Designing an antibody Fv against the minor tail protein

The target is the minor tail protein, or possibly one domain of it: MSTTVIRAIGELTPPPPEPVAVQIVEVHASRIELRAGDQTISVATLFSRGPSWVVDPSIPGVPPCPAFLVTNRSEAIDALTQVGHIYVAAKTGEIK

The starting Fv, numbered sequentially along each chain, is: VH: EVQLQESGTELVKPGASVKISCKASGYTFTSYQMHWVKQRPEQGLEWIGYILPSLGIAKYNEKFKVKATLTADQSSSTAYMQLNSLTSEDSAVYFCKRGKWSLSYYDYWGQGTTLTVSS VL: DIELTQSPSSLSASLGGKVTITCKASQDIHKLLGWYQHKPGKGPRLLIHYTSKLQPGIPSRFRGSGSGRDYSFSISNLEGGDIATYYCLQDLDSYTFGGGTKLEIK

Backbone model:
Amino acid sequence: MSTTVIRAIGELTPPPPEPVAVQIVEVHASRIELRAGDQTISVATLFSRGPSWVVDPSIPGVPPCPAFLVTNRSEAIDALTQVGHIYVAAKTGEIK
Amino acid sequence: EVQLQESGTELVKPGASVKISCKASGYTFTSYQMHWVKQRPEQGLEWIGYILPSLGIAKYNEKFKVKATLTADQSSSTAYMQLNSLTSEDSAVYFCKRGKWSLSYYDYWGQGTTLTVSS
Amino acid sequence: DIELTQSPSSLSASLGGKVTITCKASQDIHKLLGWYQHKPGKGPRLLIHYTSKLQPGIPSRFRGSGSGRDYSFSISNLEGGDIATYYCLQDLDSYTFGGGTKLEIK
């Protein structure tokens, strides 16, 4: 199982008062998750036998949006990384 | 309020085809998967597949890949399942179910469509 | 394909008692397992997802646990309303239901 960690998203603004950490966890050959601790935030799954992946960019607490296809695993990871940036930005502004 | 309204009970002859509908309301149809599940007393629940209405593409359980065809019409917020070459083994209750990236949070089911294939 | 072997196929138990159902996967499913309740004439109802997380409104007398290939589900303080067939379901890759467990209460 491979893990990619996303930290310090939002480098264009002042550093947040506390860190928000998400990880990309390659749970299985056919499933990659964006997680915050034990909470699954977003998921990408292998479509059929590949090489395409279905990415679900929806995050908890935000109105869901349509899933989309990407052409390979690297693009699925890139898509989940972008979802992670959005999640971190939303979470950082939540405690005002 | 989320609702999934399936078409009514069907009585059909062996060898025919049938198209079961699932009309969705109360949510953004293209933001979710639509799954189909077969229920028979001795076989329990079997997952048939899902469709992504936004993309018009479907993923199938290998067992049903030839039997079933899943489609969706975004303009009417309706998902369809066509079953071909019907036999008595296809007699069952068929459910549509809204899904997302996991089983978890948004578990909404249609009322079920009873299909009887009678010789 | 991932197979789920659910045991037992049927149970009989007393009101107020406890039952346990098991589900064994053909491969590691990384806790991506849910439990459904199905009563005749109604659609199935999800009780538990991700092994142990209760759906909203589901009482804590329903519990799930497990990891890897081995998962279990229990109902404590059985009530008449718990008469149903229960299914495990994996959602790692192409959903698979277990064979089901019919619960009778005497």
């Amino acid at each position: 199982m491979s893990t990619t960690v996303i930290r310090a998203i939002g480098e264009l603004t002042p550093p947040p008062p506390e860190p928000v950490a998400v990880q990309i966890v390659e749970v299985h050959a056919s499933r990659i998750e964006l997680r915050a601790g034990d909470q699954t935030i977003s998921v990408a799954t292998l479509f059929s036998r590949g090489p395409s992946w279905v990415v679900d960019p929806s995050i908890p607490g935000v109105p869901p949006c349509p899933a989309f296809l990407v052409t390979n695993r690297s693009e699925a990871i890139d898509a989940l990384t972008q979802v992670g940036h959005i999640y971190v930005a939303a979470k950082t502004g939540e405690i005002k | 309020e989320v609702q999934l309204q399936e078409s009514g009970t069907e009585l059909v002859k062996p060898g025919a085809s049938v198209k079961i509908s699932c009309k969705a309301s109360g949510y953004t149809f293209t933001s979710y998967q639509m799954h189909w599940v077969k229920q028979r007393p001795e076989q329990g629940l079997e997952w048939i597949g899902y469709i992504l209405p936004s993309l018009g593409i479907a993923k199938y359980n290998e067992k049903f890949k030839v039997k079933a065809t899943l489609t969706a019409d975004q303009s009417s917020s309706t998902a369809y399942m066509q079953l071909n070459s019907l036999t008595s083994e296809d007699s069952a209750v068929y459910f549509c179910k809204r899904g997302k990236w996991s089983l978890s949070y948004y578990d909404y089911w249609g009322q079920g469509t009873t299909l009887t294939v009678s010789s | 394909d991932i197979e789920l072997t659910q045991s037992p196929s049927s149970l009989s138990a007393s009101l107020g008692g406890k039952v346990t159902i098991t589900c064994k996967a053909s491969q590691d499913i990384h806790k991506l397992l849910g439990w459904y309740q199905h009563k005749p004439g109604k659609g199935p109802r999800l009780l538990i997802h991700y092994t142990s997380k209760l759906q909203p409104g589901i009482p804590s007398r329903f519990r799930g646990s497990g990891s890897g290939r081995d998962y279990s589900f229990s109902i404590s303080n059985l009530e008449g309303g718990d008469i149903a067939t229960y299914y495990c379901l994996q959602d790692l890759d192409s959903y698979t239901f277990g064979g089901g467990t019919k619960l009778e209460i005497k």

All structures and binding outcomes here are computed predictions rather than measurements.

The first variant is H:Trp101Gly (H: and L: mark the binder's heavy and light chains; target residues carry no prefix). In this binder, the substitution is predicted to boost binding. The tryptophan, in CDR-H3, rests against Thr40, Val43 and Asp56. Glycine gives up that packing but makes a backbone hydrogen bond to Arg31. Elsewhere, H:Gln33 gains a hydrogen bond to Asp56, H:Leu52 reaches Ala67 and L:Lys53 reaches Asp38, while H:Lys100 loses its bond to Ser58. The bulky indole may have kept the surrounding loops from settling onto the target. This variant becomes the running best.

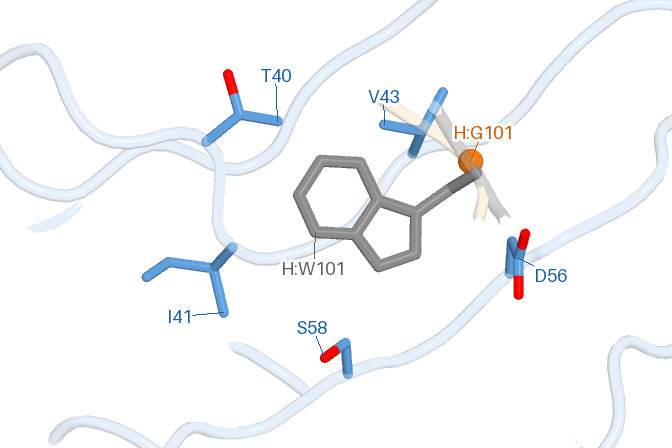
H:Trp101Gly near Thr40, Val43 and Asp56, with the old side chain in gray, the new one in orange and target residues in blue. Only one of the repeated predictions is pictured each time, with dashes for its possible hydrogen bonds; only those that persist from model to model count as bonds in the text.

When introduced into the running best, H:Thr30Asp has no predicted effect on binding. Threonine and aspartate alike only graze Pro66 from CDR-H1, so the new charge has no evident partner. H:Leu52 slips off Ala67 at no apparent cost. The threonine stays.

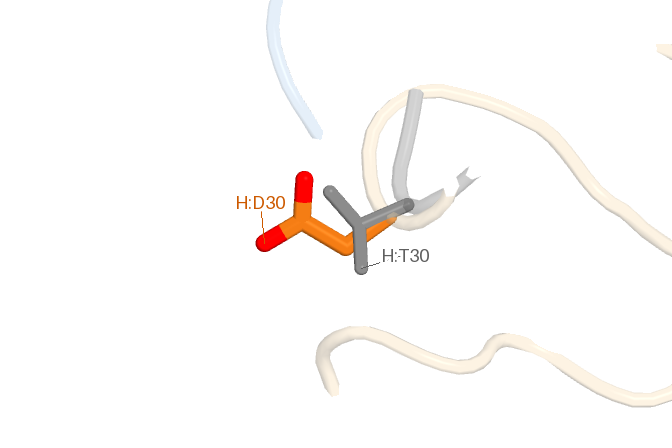
H:Thr30Asp, with no target residue close enough to be drawn.

In the computed comparison, H:Leu52Trp is predicted to weaken binding. Tryptophan sits against Val54 and Ala67, just as the CDR-H2 leucine does, but its neighbors rearrange. H:Ser54 bonds to the backbone of Ala67, H:Leu55 picks up Val54 and Ala67, and H:Ile57 leaves Leu69. The added contacts do not explain the loss, though the large ring may fit this spot less comfortably. Leucine is kept.

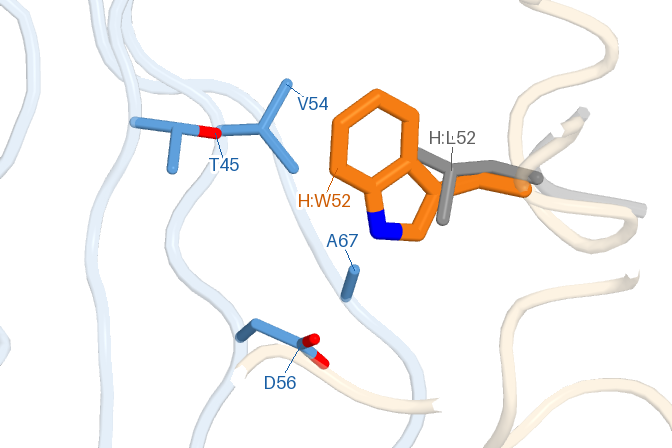
H:Leu52Trp beside Val54 and Ala67.

The predicted outcome for H:Tyr32Lys, L:Tyr50His and L:Asp91Glu together, relative to the running best, is a large loss. Beforehand, H:Tyr32 lies against Pro64, L:Tyr50 hydrogen-bonds to Arg35, and the backbone of L:Asp91 bonds to Arg31. The variant cannot be placed on the target with confidence, so there are no new contacts to compare. Aromatic rings stack well on proline, which makes losing H:Tyr32 a plausible cost, but any of the substitutions could be responsible. None is kept.

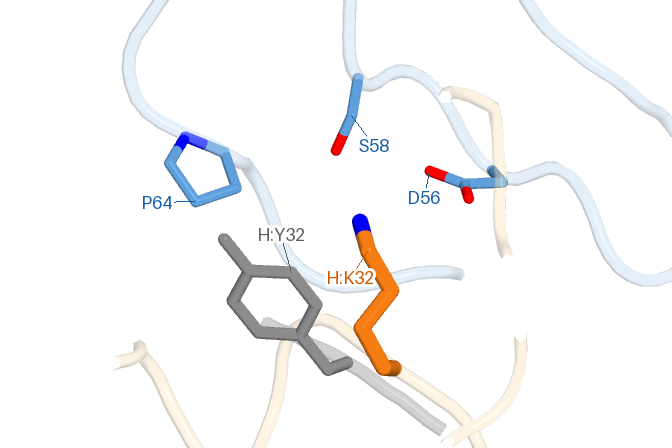
H:Tyr32Lys with Asp56, Ser58 and Pro64.

The next variant combines H:Ile57Ala, H:Gly101Leu and L:Leu32Tyr, and is expected to boost binding. At H:57, alanine keeps the isoleucine's contact with Phe47 and gives up Leu69. H:Leu101 trades the glycine's backbone bond to Arg31 for packing against Val43, Val54 and Asp56. In CDR-L1, where leucine meets only Arg31, tyrosine also lies against Val27 and Glu33 and hydrogen-bonds to Glu33 and Arg35. H:Lys100 regains Ser58 but packs less against Asp56, while H:Gln33 loses its bond to Asp56 and H:Leu52 leaves Ala67.

Leucine plausibly suits the valines without the bulk of tryptophan, and tyrosine offers both a ring and a hydroxyl to a charged stretch of strand. The credit cannot be divided, and all three substitutions enter the running best.

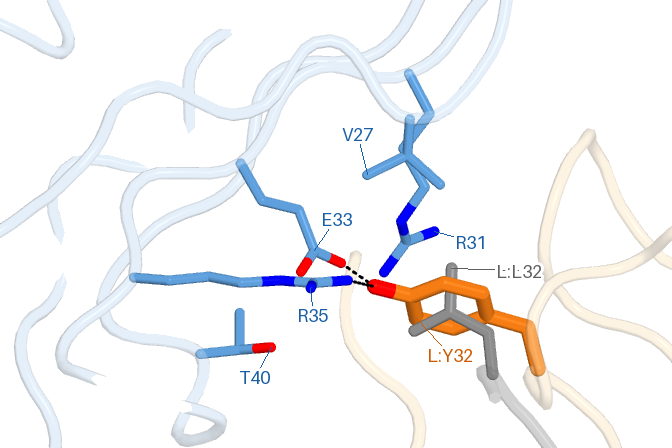
L:Leu32Tyr among Val27, Arg31, Glu33 and Arg35.

Introducing H:Lys59Tyr improves predicted binding to the target. The CDR-H2 lysine hydrogen-bonds to the backbone of Leu46 and leans on Phe47. Tyrosine drops that bond and lies against Phe47 and Ser48, while H:Ser54 gains contact with Pro66 and H:Ser102 with Val43. A rigid aromatic ring probably complements the phenylalanine better than a flexible, charged chain does. The tyrosine is carried forward.

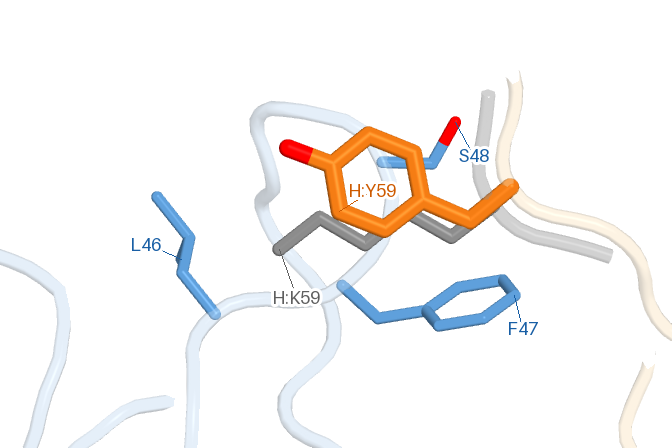
H:Lys59Tyr beside Leu46, Phe47 and Ser48.

Together, H:Leu52Ser, H:Leu55Ile and L:Tyr32Ser are predicted to weaken binding sharply. Serine at H:52 loses the leucine's hold on Val54 and only brushes Ala67. Isoleucine at H:55 keeps Phe68 and Leu69 and adds Ala67. Serine at L:32 scarcely reaches Glu33, forfeiting the tyrosine's hydrogen bond there and its packing on Arg31. H:Tyr50 also leaves Phe47 and H:Ser102 leaves Val43, although H:Ser54 bonds to the backbone of Ala67 and H:Tyr106 meets Pro64. The serines are the likelier causes, since each vacates a contact surface, but neither is tested alone. The running best is unchanged.

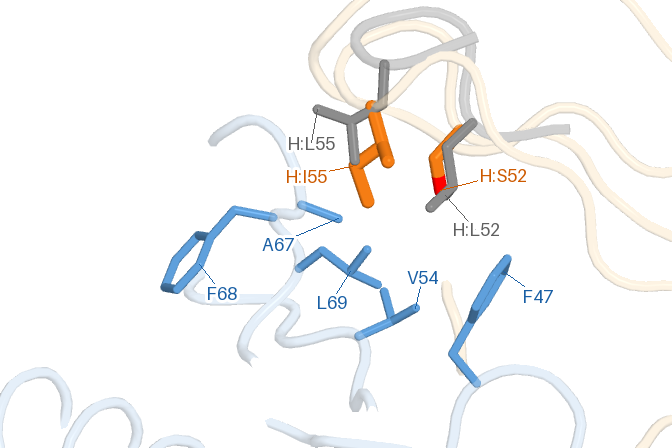
H:Leu55Ile and H:Leu52Ser near Val54, Ala67, Phe68 and Leu69.

For H:Thr30Met, the computed outcome against the running best is a wash. Despite its length, methionine makes only the same glancing contact with Pro66, and H:Ser102 comes off Val43. With neither a charged nor a hydrophobic replacement making a difference, H:30 appears to lie at the rim of the interface. Threonine is again retained.

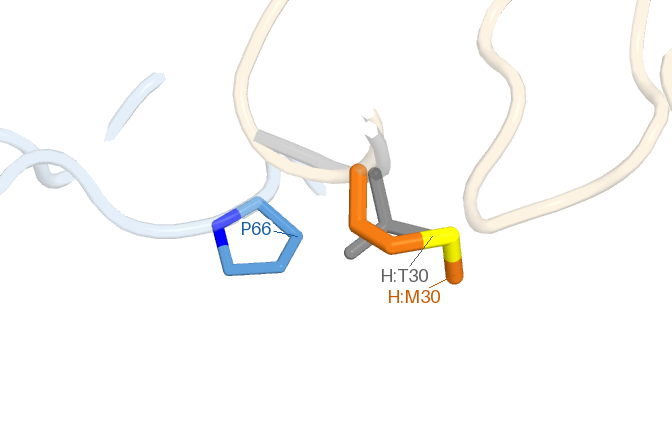
H:Thr30Met near Pro66.

In this binder, L:Asp93Tyr is predicted to reduce binding greatly. The CDR-L3 aspartate only skims His28 and Ser30, yet with tyrosine no reliable binding arrangement emerges. The old contacts are too light to explain this. The ring may be too bulky for the space, or the negative charge may matter. The substitution is dropped.

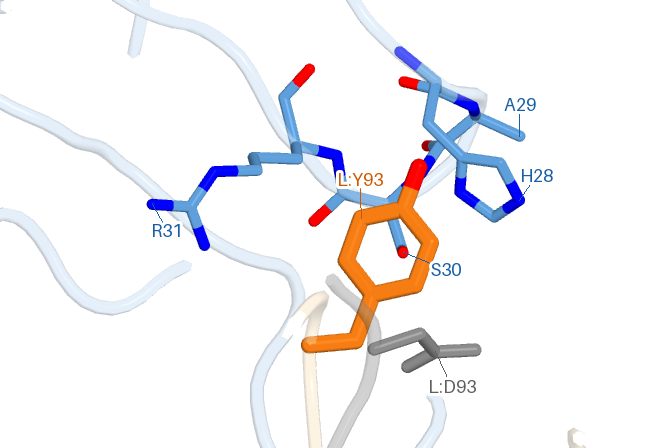
L:Asp93Tyr, laid onto the earlier design's pose, with His28, Ala29, Ser30 and Arg31.

When introduced into the running best, H:Ala57Leu impairs modelled binding. Leucine keeps Phe47 and reaches Leu69, much as the original isoleucine does. Around it, however, H:Tyr50 loses Phe47, H:Ser54 loses Pro66 and H:Leu55 loses Leu69. The larger side chain seems to make its contact at the expense of its neighbors, which suggests that a small residue lets CDR-H2 sit better as a whole. Alanine stays.

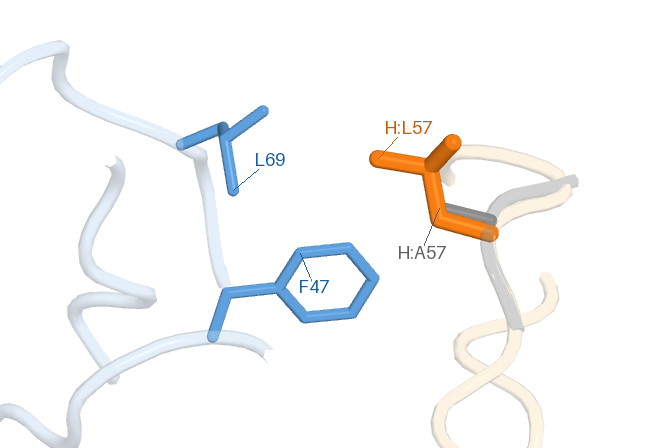
H:Ala57Leu with Phe47 and Leu69.

In the calculations, H:Tyr50Phe is predicted to weaken binding severely. The tyrosine packs against Phe47, whereas phenylalanine hardly reaches it, and H:Ser54 and H:Leu101 lose Pro66 and Val43 respectively. Only a hydroxyl has been removed, and it shows no hydrogen bond to the target. It may supply needed reach or help position the ring and nearby loops. Tyrosine is kept.

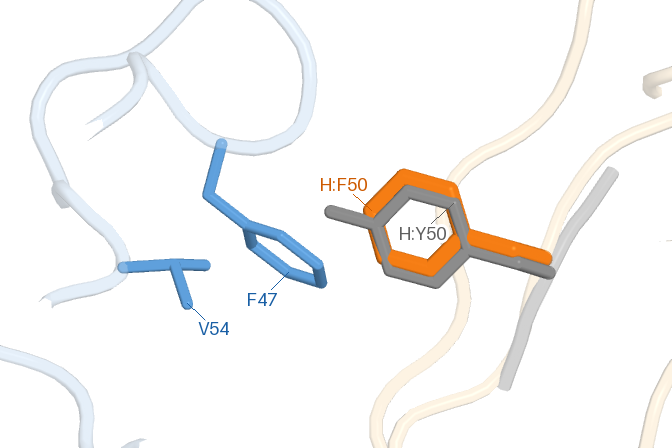
H:Tyr50Phe with Phe47 and Val54.

The predicted outcome for H:Ser104Asp with L:Asp93Glu, taking the running best as the reference, is a gain. Neither residue at H:104 makes lasting contact with the target. At L:93, the extra methylene turns a light touch on His28 and Ser30 into packing against Ser30, Thr45 and Leu46, with the charge preserved. L:His30 now meets His28, and the backbones of H:Tyr60 and L:Leu92 hydrogen-bond to Arg49 and Arg31 respectively. The contacts point toward the glutamate, but an indirect effect of H:Asp104, through loop shape or charge, cannot be excluded. Both join the running best.

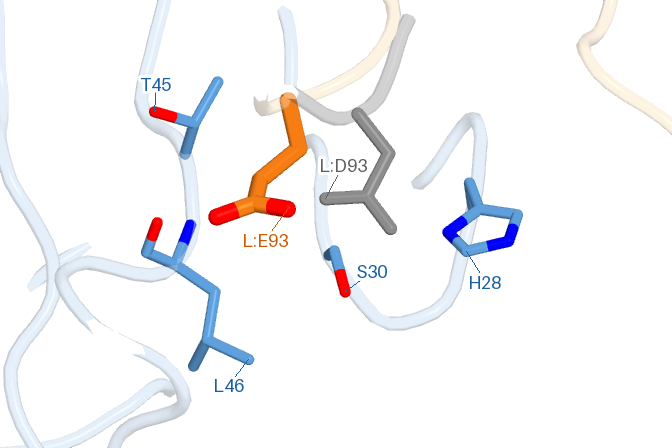
L:Asp93Glu among His28, Ser30, Thr45 and Leu46.

In this binder, pairing H:Tyr59Lys with L:Tyr32Ala is expected to reduce binding substantially. Lysine recovers its bond to the backbone of Leu46 and touches Ser48, but lacks the tyrosine's packing on Phe47. Alanine at L:32 has no steady contact, so Arg31 and Glu33 lose their partner. H:Tyr50 also leaves Phe47, H:Tyr60 loses its bond to Arg49, and H:Leu101 leaves Val43. The earlier single substitution already favors tyrosine at H:59. Shortening L:Tyr32 has now accompanied a large predicted loss twice, though never in isolation. Both tyrosines stay.

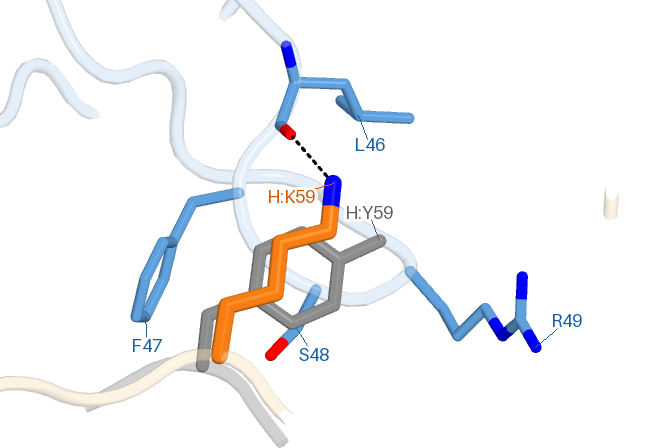
H:Tyr59Lys with Leu46, Phe47, Ser48 and Arg49.

Introducing H:Leu103Ser has essentially no effect on computed binding. This CDR-H3 leucine just brushes Thr40, and serine makes no persistent contact. L:Glu93 comes off Thr45 without evident penalty. The side chain at H:103 appears to contribute little, and the running best keeps its leucine.

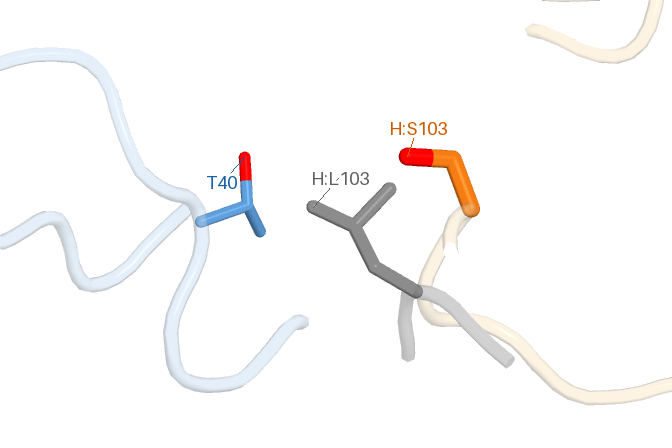
H:Leu103Ser near Thr40.

In combination, H:Ser102Thr, L:Leu92Glu and L:Glu93Lys are predicted to weaken binding heavily. H:Ser102 hydrogen-bonds to Asp56 through both backbone and side chain, and threonine exchanges these bonds for packing on Val43. L:Glu92 keeps the leucine's contact with His28 and its backbone bond to Arg31, and adds a hydrogen bond to His28, but no longer packs on Arg31. L:Lys93 keeps Ser30 and Thr45, loses Leu46 and bonds to the backbone of Ser48. H:Leu52 leaves Val54, and Arg49 loses both its bond to H:Tyr60 and its salt bridge with L:Asp1.

Weaker anchoring at Asp56 is one plausible cause, and a charge reversal on the side of the site near Arg49 is another. The variant cannot separate them, and none of its substitutions is kept.

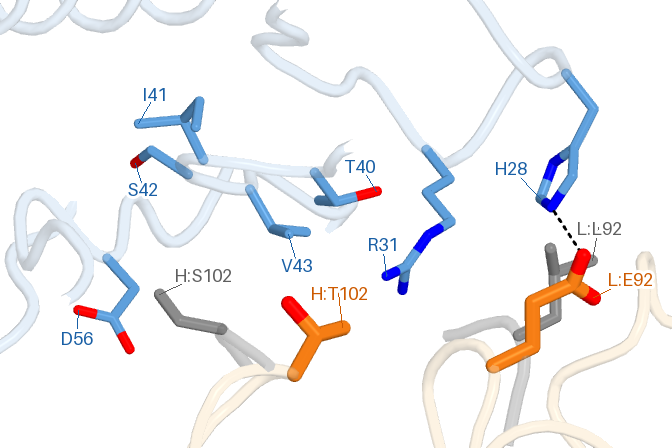
H:Ser102Thr and L:Leu92Glu with His28, Arg31, Val43 and Asp56.

The modelled outcome for H:Ser31Val, compared with the running best, is a wash. Serine hydrogen-bonds to the backbone of Pro64 and lies against Pro64 and Cys65. Valine loses the bond but extends the packing to Pro66, while H:Tyr32 comes off Pro64. Polar and nonpolar contacts seem to trade about evenly on this proline-rich loop. Serine stays.

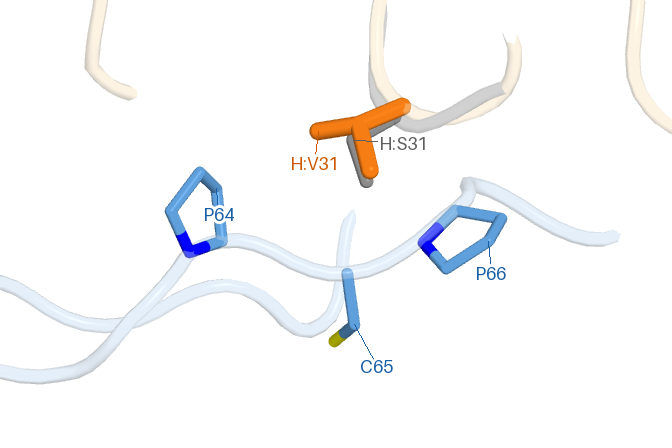
H:Ser31Val against Pro64, Cys65 and Pro66.

The best design overall carries H:Ile57Ala, H:Lys59Tyr, H:Trp101Leu, H:Ser104Asp, L:Leu32Tyr and L:Asp93Glu. It is predicted to bind far better than the starting Fv, with a confidently modelled interface. Its sequence is: VH: EVQLQESGTELVKPGASVKISCKASGYTFTSYQMHWVKQRPEQGLEWIGYILPSLGAAYYNEKFKVKATLTADQSSSTAYMQLNSLTSEDSAVYFCKRGKLSLDYYDYWGQGTTLTVSS VL: DIELTQSPSSLSASLGGKVTITCKASQDIHKYLGWYQHKPGKGPRLLIHYTSKLQPGIPSRFRGSGSGRDYSFSISNLEGGDIATYYCLQDLESYTFGGGTKLEIK

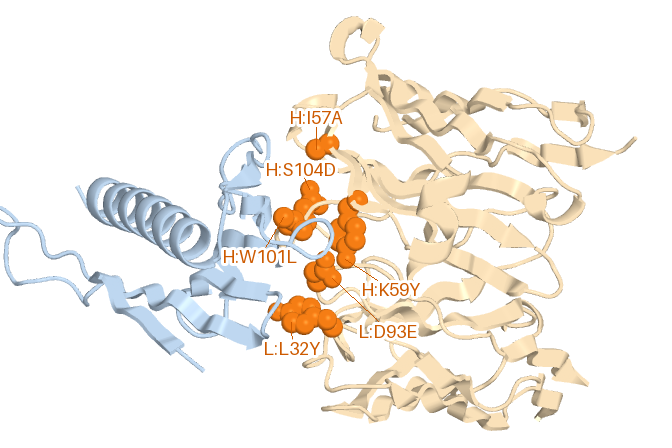
The final complex, with the target in pale blue, the binder in pale orange and the side chains that differ from the start as orange spheres.

The predictions favor a binder that surrounds Phe47 with well-fitted side chains: tyrosines at H:50 and H:59, leucine at H:52 and a small alanine at H:57. Single substitutions support each of these choices. Nearby, H:Leu55 covers Phe68 and Leu69, and the medium-sized H:Leu101 covers Val43 and Val54. Asp56 is met by polar groups, with a salt bridge from H:Lys100 and hydrogen bonds from H:Ser102, while H:Ser31 and H:Tyr32 rest on the Pro64 loop.

On the light chain, the favored designs have tyrosine at L:32 for Arg31 and Glu33, leucine at L:92 for His28 and Arg31, and glutamate at L:93 for Ser30, Thr45 and Leu46, although these preferences rest on combined substitutions. The acidic framework residues H:Glu62 and L:Asp1 pair with Arg49.

The predictions argue against extra bulk at H:52 and H:57, tryptophan at H:101, tyrosine at L:93, lysine at H:59 and removal of the H:Tyr50 hydroxyl. With less certainty, they also disfavor a short side chain at L:32 and a positive charge at L:93. H:30, H:31 and H:103 tolerate the replacements tried but offer no predicted gain.